The starting design was a 64-residue, three-helix minibinder modeled against a HicB family protein from Adineta steineri. Its first helix lay across the target's strands and reached an acidic helix beside them. The second covered the edge of those strands and a neighboring helix, where the third also made contact.

Target sequence: MSFLNNRDISKISLKDNKYHIPFIYNTDEDGYYYGCYRDRFFDIRGCVQGETPEELLKQCYESFTLCMEGQKQVPFNVNDLENVVIFDIIECKTEEEEDLASDMEKAGKGFEEIIEALNR

Starting design: SISEMLRLFKKLAKKAGNKSDRQAVTRAFLFVSNGDDGKLAALMKKLNARERELAEDIMEDMAQ

The predicted pose of the binder on its target:
């Protein structure tokens, strides 16, 4: 795609023509969902909360949009992020699972590998 | 790490007493977490006075 033609984009990794960001979340005893994502290519971090998984995901896109609007070079149409960006959903039930998923993400492990580890 | 951010964020968000304060904490935490001059300019335009105050408090807490 033409928006991927600058040198920063040559290092971007796509799956099904979309940019994937790992997103780790948990449900707390108060009934709220809490989650955080880290995108290492653009060096963006976001933490969000919501009453439903759908609200949580909407908050992810809104927060990422804000961070992208601050970038000097924007390879995405920030008004259409839902069509180009996917948050890879990693549900964790314990702090141990959160730490495992977080450690694997930091080590560069892929989404499927992380999910497999959590299911064991 | 993501897990460390998540635990800190949960603590801060759970202290908020209403939806408006939770949103303020969320936006303030976003600002502090991304502490980059370029991102700061855009985020500063979107923060209200309450959110900026929270961001300063979060930064002080994290600096200790």

All the complexes here are models, and every binding outcome is a prediction drawn from them, not a measurement. Each mutant was compared with the reference, meaning the best design so far. Mutations always refer to the binder.

The first mutant combined I2G and F29W. In the binder, I2 had packed against target I24, C36, R38 and E105, and F29 against target C47. The pair was predicted to be neutral, so the starting design remained the reference. G2 made only a backbone hydrogen bond to target D103, while W29 stayed on target C47. New contacts along helix 2 may have offset the lost packing.

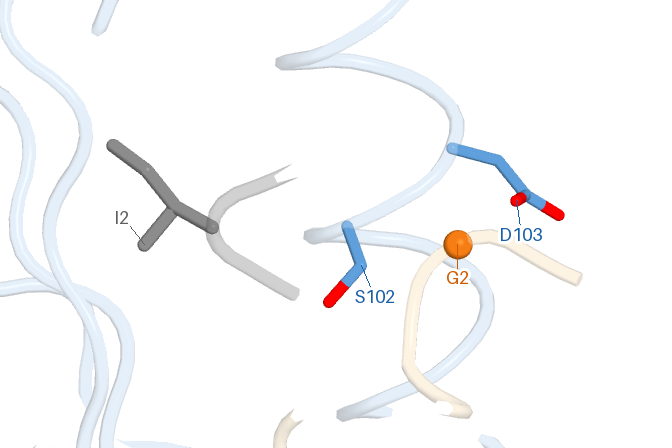
I2G near target S102 and D103, with the old binder laid onto the new pose, the old side chain in gray, the new one in orange and target residues in blue. Dashes in these pictures mark polar contacts in a single prediction; the description keeps to bonds found in a majority of the models.

Next came F9V with R22W. The F9 ring had rested on target Y34, C47, V48 and Q49, while R22 hydrogen-bonded to target Y34 and Q49 and formed a salt bridge with target D30. This mutant ranked lower. V9 reached only target C36 and C47, and W22 lay against target V48 and Q49 without the salt bridge. Valine was probably too small to replace the ring, though either mutation could have contributed.

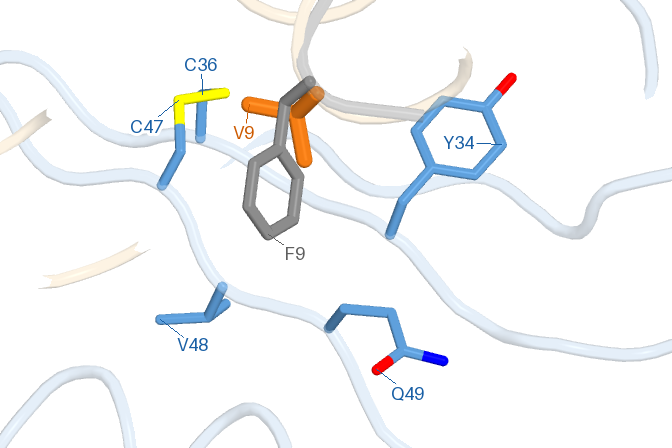
F9V with target Y34, C36, C47, V48 and Q49.

F9L was paired with K10W, which replaced a lysine that packed on target Y34 and formed a salt bridge with target D28. The calculation strongly disfavored the combination. L9 kept target Y34 and C47 but lost V48 and Q49, and W10 retained the packing without the charge. Reduced coverage of the strands and the missing salt bridge were both plausible causes.

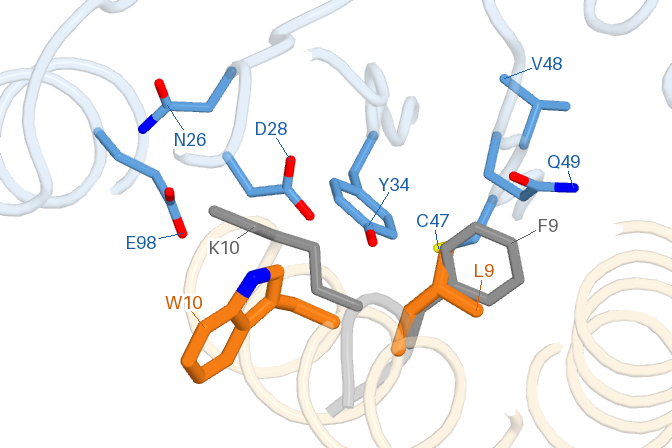
F9L and K10W among target D28, Y34, C47, V48 and Q49.

S33V and A42R changed a serine whose backbone hydrogen-bonded to target R45 and an alanine that only grazed target G70. The ranking was essentially unchanged. V33 kept the bond and added packing on target R45, and R42 settled against target G70. These peripheral additions apparently counted for little.

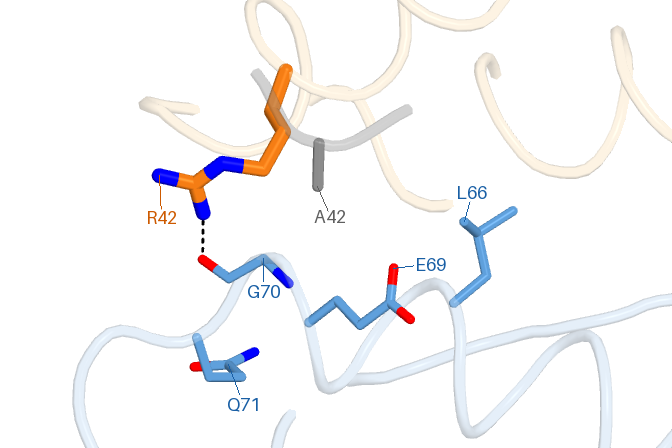
A42R beside target L66, E69, G70 and Q71.

N34D and K39H replaced two hydrogen-bond donors, which had engaged the backbone of target R45 and D43, respectively. Together they were expected to hurt. D34 hardly reached target R45, H39 moved onto target C67, and the neighboring backbone bond from binder S33 disappeared. Aspartate resembles asparagine in shape but lacks its donor group, which could explain the loss.

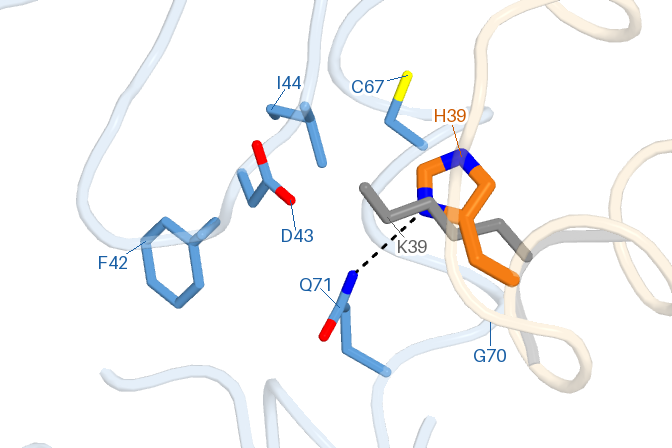
K39H with target D43, I44, C67 and G70.

Another mutant carried K10R and L30E. K10 had contacted target D28 and Y34, and L30 had packed against target S63, L66 and C67. The result ranked below the reference. R10 traded the salt bridge to target D28 for bridges to target E95 and E98, while binder R7 lost its own to E98. E30 hydrogen-bonded to target S63 but left L66 and C67, a nonpolar patch that seems ill suited to a carboxylate.

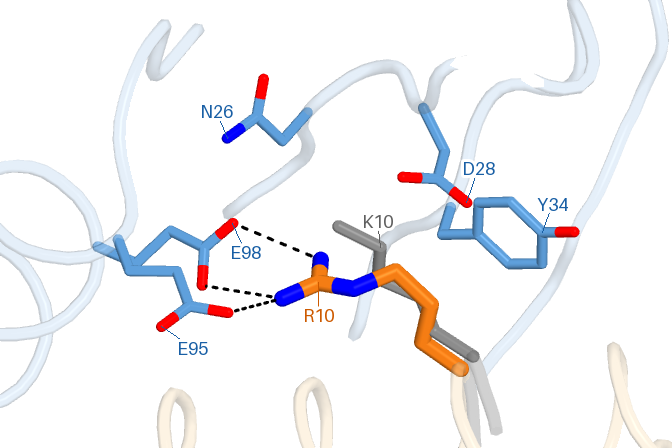
K10R with target D28, Y34, E95 and E98.

I2M and S3G altered the start of helix 1, where I2 sat on the target's strands and S3 hydrogen-bonded to target D99 and S102. This pair was predicted to be beneficial and became the reference. M2 packed on target I24, Y37, R38, S102 and E105, and G3 kept just the backbone bond to S102. Binder L6 also gained target I24, so a flexible methionine next to a glycine may have let the helix settle differently.

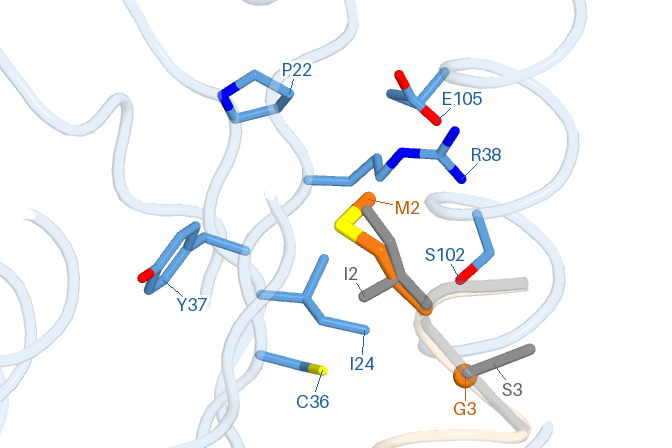
I2M and S3G with target I24, Y37, R38, S102 and E105.

On that background came L6I and N34T. L6 had nestled among target I24, Y34, G35, C36 and E98, and N34 held the backbone of target R45. The mutant ranked far lower. I6 lost target E98, and T34 barely met R45 and made no hydrogen bond. Branching close to the backbone may have fitted poorly at position 6, and threonine was probably too short at 34.

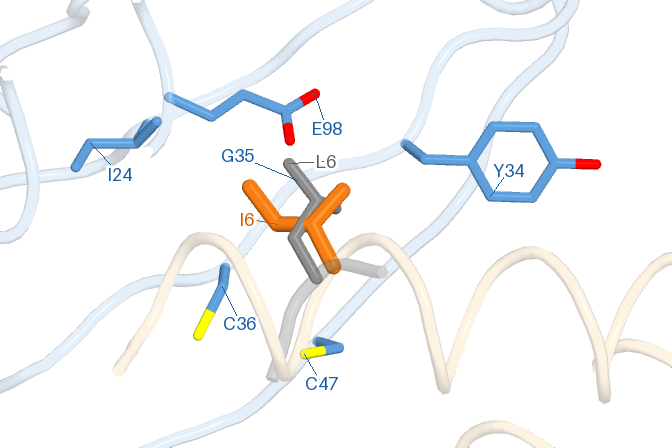
L6I with target I24, Y34, G35, C36 and E98.

R7Y accompanied N34W. R7 had formed salt bridges with target E98 and D99, while N34 had its bond to the target R45 backbone. The prediction was strongly deleterious. Y7 found no stable partner, and W34 lay against target F3 and C67. Both aromatics gave up specific polar interactions, which the new packing apparently could not replace.

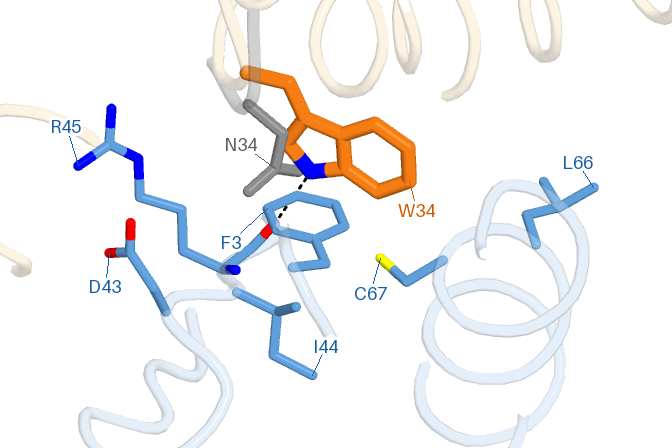
N34W with target F3, I44, R45 and C67.

L6F and N34Y put rings in place of the leucine on the target's strands and the asparagine bonded to target R45. The calculation disfavored them. F6 kept the leucine's partners and added target N26, while Y34 of the binder packed on target I44 and C67. The bond to the R45 backbone was again missing, a likelier explanation than anything visible in the F6 contacts.

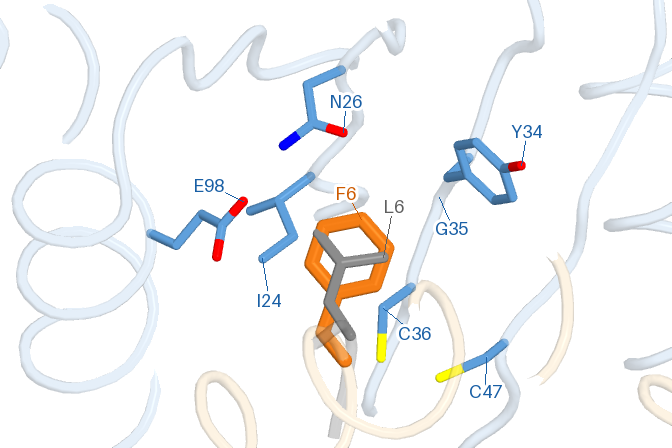
L6F with target I24, N26, Y34, G35, C36 and E98.

M5D was combined with K39R. In the reference, M5 packed on target C36, R45 and C47, and K39 hydrogen-bonded to the backbone of target E69. These mutations were expected to help, and both were carried forward. D5 formed a salt bridge with target R45, and R39 bonded to the backbone of target L66. Placing an acid beside the target's arginine was a plausible source of the gain, although neither mutation was tested alone.

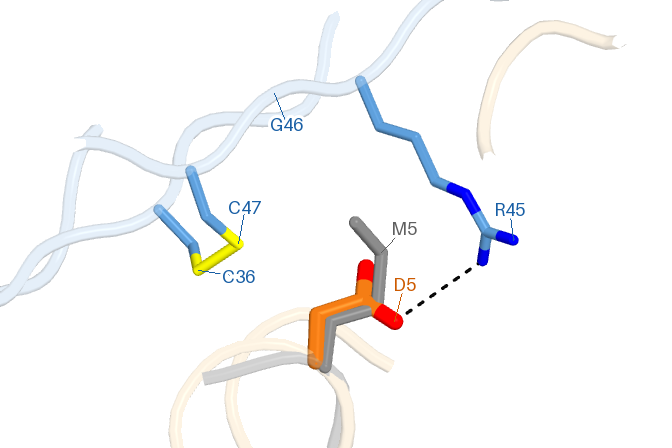
M5D with target C36, R45, G46 and C47.

Then came D21E and S33A. D21 had no lasting contact with the target, while S33 packed on target R45 and bonded to it through the backbone. The mutant ranked higher and took over as the reference. E21 still made no steady contact, and A33 kept only the packing. Elsewhere, binder D5 gained a salt bridge to target R38, and binder R22 and T26 gained hydrogen bonds to target Q49. Both new residues favor helices more than those they replaced, so the benefit may have been indirect.

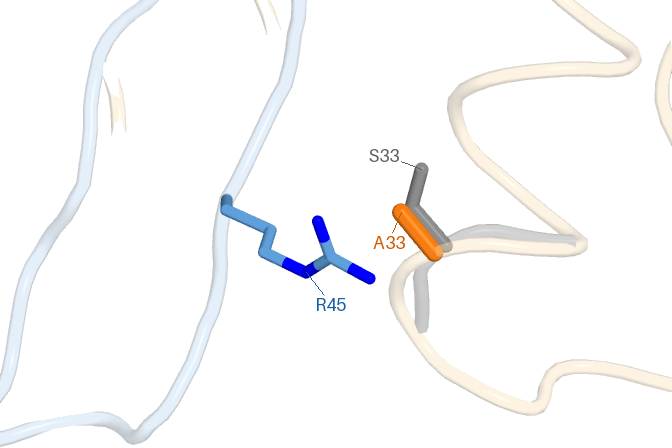
S33A beside target R45.

K10F and R22W replaced a lysine that now hydrogen-bonded to target N26 and an arginine lying against target Y32 and Q49. They were predicted to be deleterious. F10 still packed on target D28 and Y34 but could not make the hydrogen bond, and W22 kept Q49 while losing Y32. The bond from binder T26 to target Q49 also vanished, suggesting that the rings disturbed nearby polar contacts.

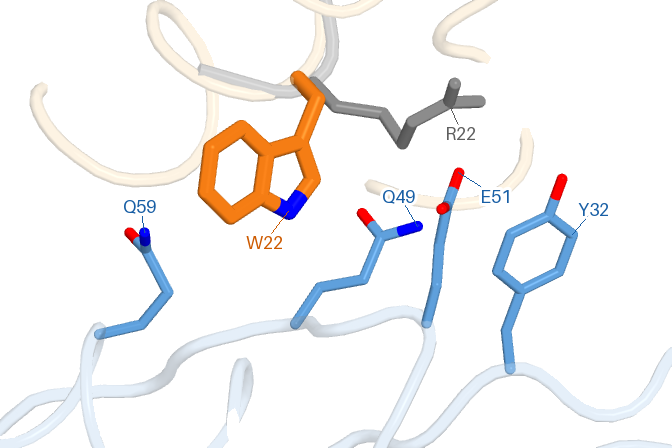
R22W with target Y32, Q49, E51 and Q59.

R27M and R39I exchanged arginines that formed salt bridges with target E62 and E69, respectively, and also contacted target L66. The ranking fell. M27 retained packing on L66, but I39 had no steady partner. This target helix presents acids around a nonpolar patch, and purely hydrophobic side chains presumably satisfied only part of it.

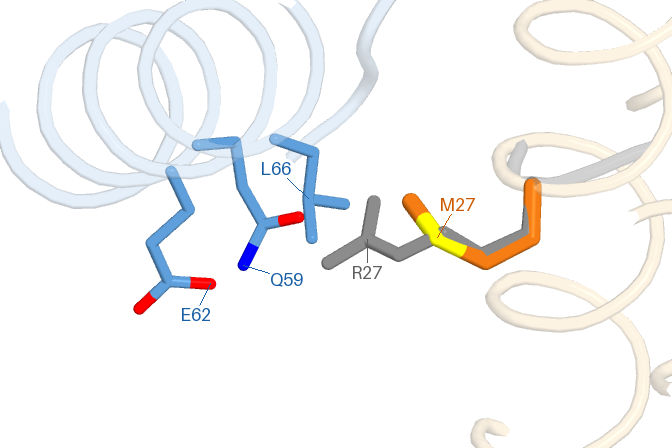
R27M with target Q59, E62 and L66.

L6V and R22P were tried together. L6 by now touched target I24, Y25, Y34, G35, C36 and E98, and R22 packed on target Y32 and Q49. This combination was expected to hurt badly. V6 lost target Y25 and E98, and P22 only packed on Q49, without the backbone bond. Valine probably underfilled its site, while proline may have distorted helix 2, where binder T26 lost its contacts.

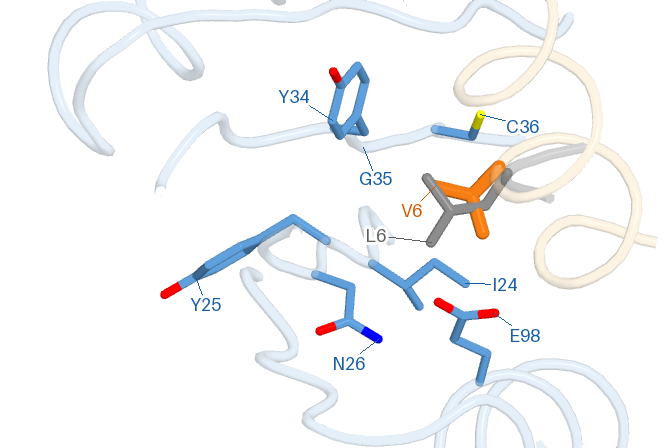
L6V with target I24, Y25, Y34, G35, C36 and E98.

G3V and F9N changed the glycine bonded to target S102 and the ring covering target Y34, C47, V48 and Q49. The mutant ranked far below the reference. V3 packed on target E98, A101 and S102 but lost the backbone bond. N9 hydrogen-bonded to target Q49 and the backbones of G35 and V48, yet left Y34. Those bonds apparently did not compensate for the ring, though the bulkier residue at 3 may have shared the blame.

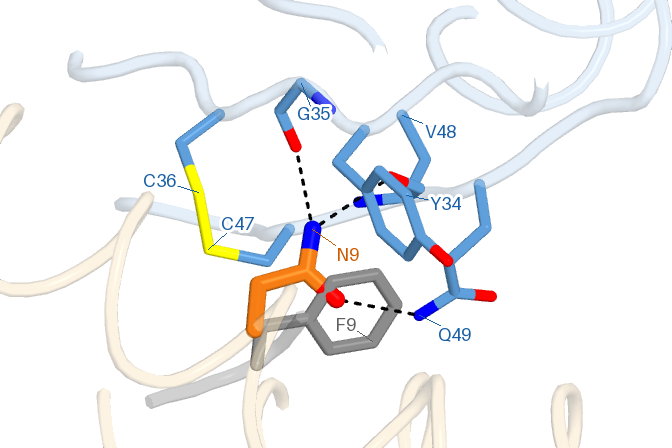
F9N with target Y34, G35, C36, C47, V48 and Q49.

D5E came with R22G. D5 had bridged target R38 and R45, and R22 had lain on target Y32 and Q49. The calculation showed no real preference, and the reference stayed. E5 kept the salt bridge to R45, and G22 kept the backbone bond to Q49. This suggested that the arginine side chain at 22 was dispensable, and that earlier losses involving it arose from the partner mutations or from tryptophan and proline themselves.

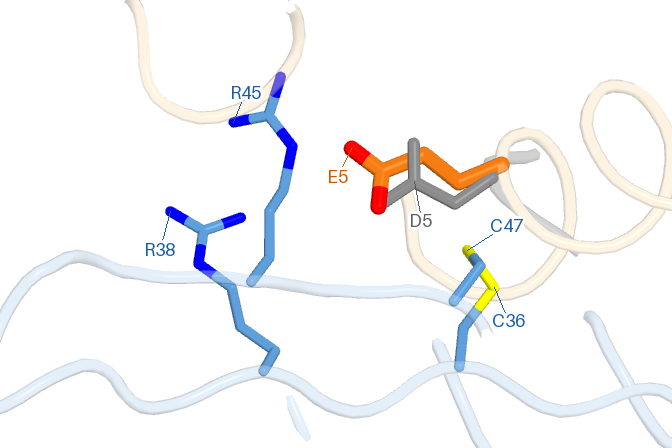
D5E with target C36, R38, R45 and C47.

M2I and G3S restored the original residues, replacing a methionine on target P22, I24, Y37, R38 and E105 and a glycine bonded to target S102. The reversal was predicted to be neutral and was not kept. I2 returned to its original partners, and S3 again hydrogen-bonded to target D99 and S102. The earlier advantage of methionine and glycine thus seemed to depend on the background, for reasons the contacts did not reveal.

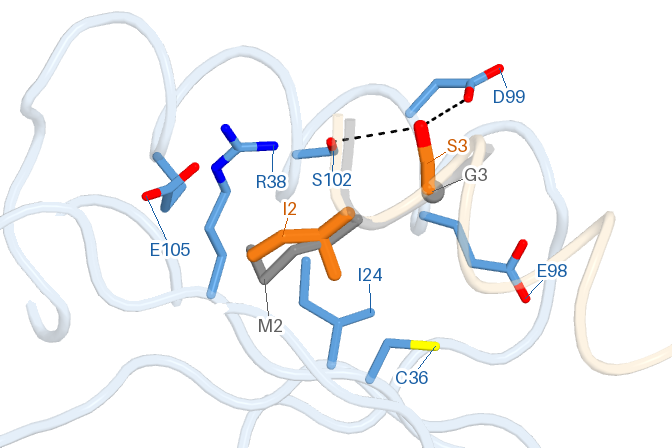
M2I and G3S with target I24, C36, R38, D99, S102 and E105.

L6I was also paired with A33F, changing the leucine on the target's strands and the alanine against target R45. The calculation disfavored this mutant. I6 lost target I24, F33 still packed only on R45, and binder D5 lost its bridge to target R38. Isoleucine again seemed a poorer fit than leucine, although the added bulk at 33 could also have mattered.

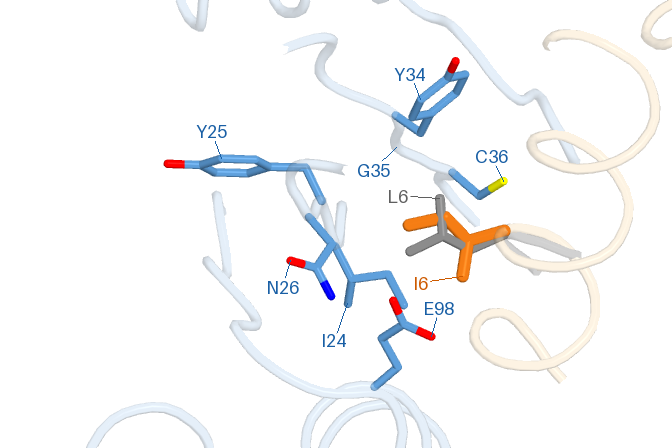
L6I with target I24, Y25, Y34, G35, C36 and E98.

The best design overall carried I2M, S3G, M5D, D21E, S33A and K39R. It ranked far higher than the start, and its predicted interface was confident.

Final design: SMGEDLRLFKKLAKKAGNKSERQAVTRAFLFVANGDDGRLAALMKKLNARERELAEDIMEDMAQ

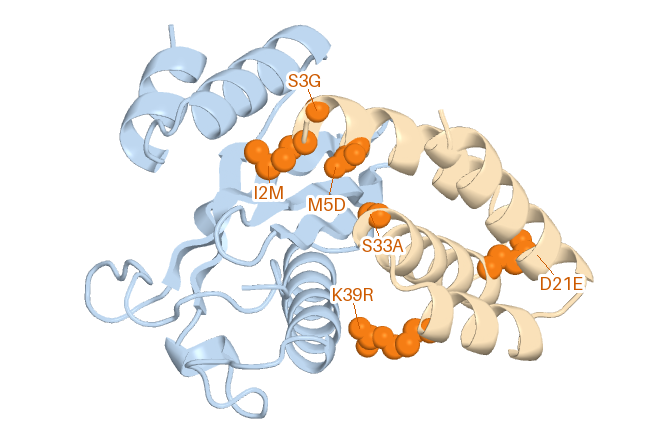
The whole final complex, with the target in pale blue, the binder in pale orange and side chains that differ from the start as orange spheres.

Since mutations always came in pairs, the preferences at single positions are inferences. The predictions favored a hydrophobic center built on binder L6 and F9, covering the target's strands around Y34, C36 and C47, with binder L30 on target L66 and C67. They also favored asparagine at binder position 34, bonded to the target R45 backbone. Every mutant that replaced L6, F9 or N34 ranked lower.

Around that center, the calculation preferred complementary polar side chains: an acid at binder position 5 for target R45, arginine at 7 for target E98 and D99, lysine at 10 near target N26 and D28, and arginines at 27 and 39 for target E62 and E69. Binder positions 2, 3, 22, 29 and 42 tolerated some variation, and small residues suited 33. The predictions argued against shrinking the hydrophobic anchors, putting an acid at 30 or a proline at 22, and trading the polar contacts at 7, 10, 34 and 39 for hydrophobic bulk.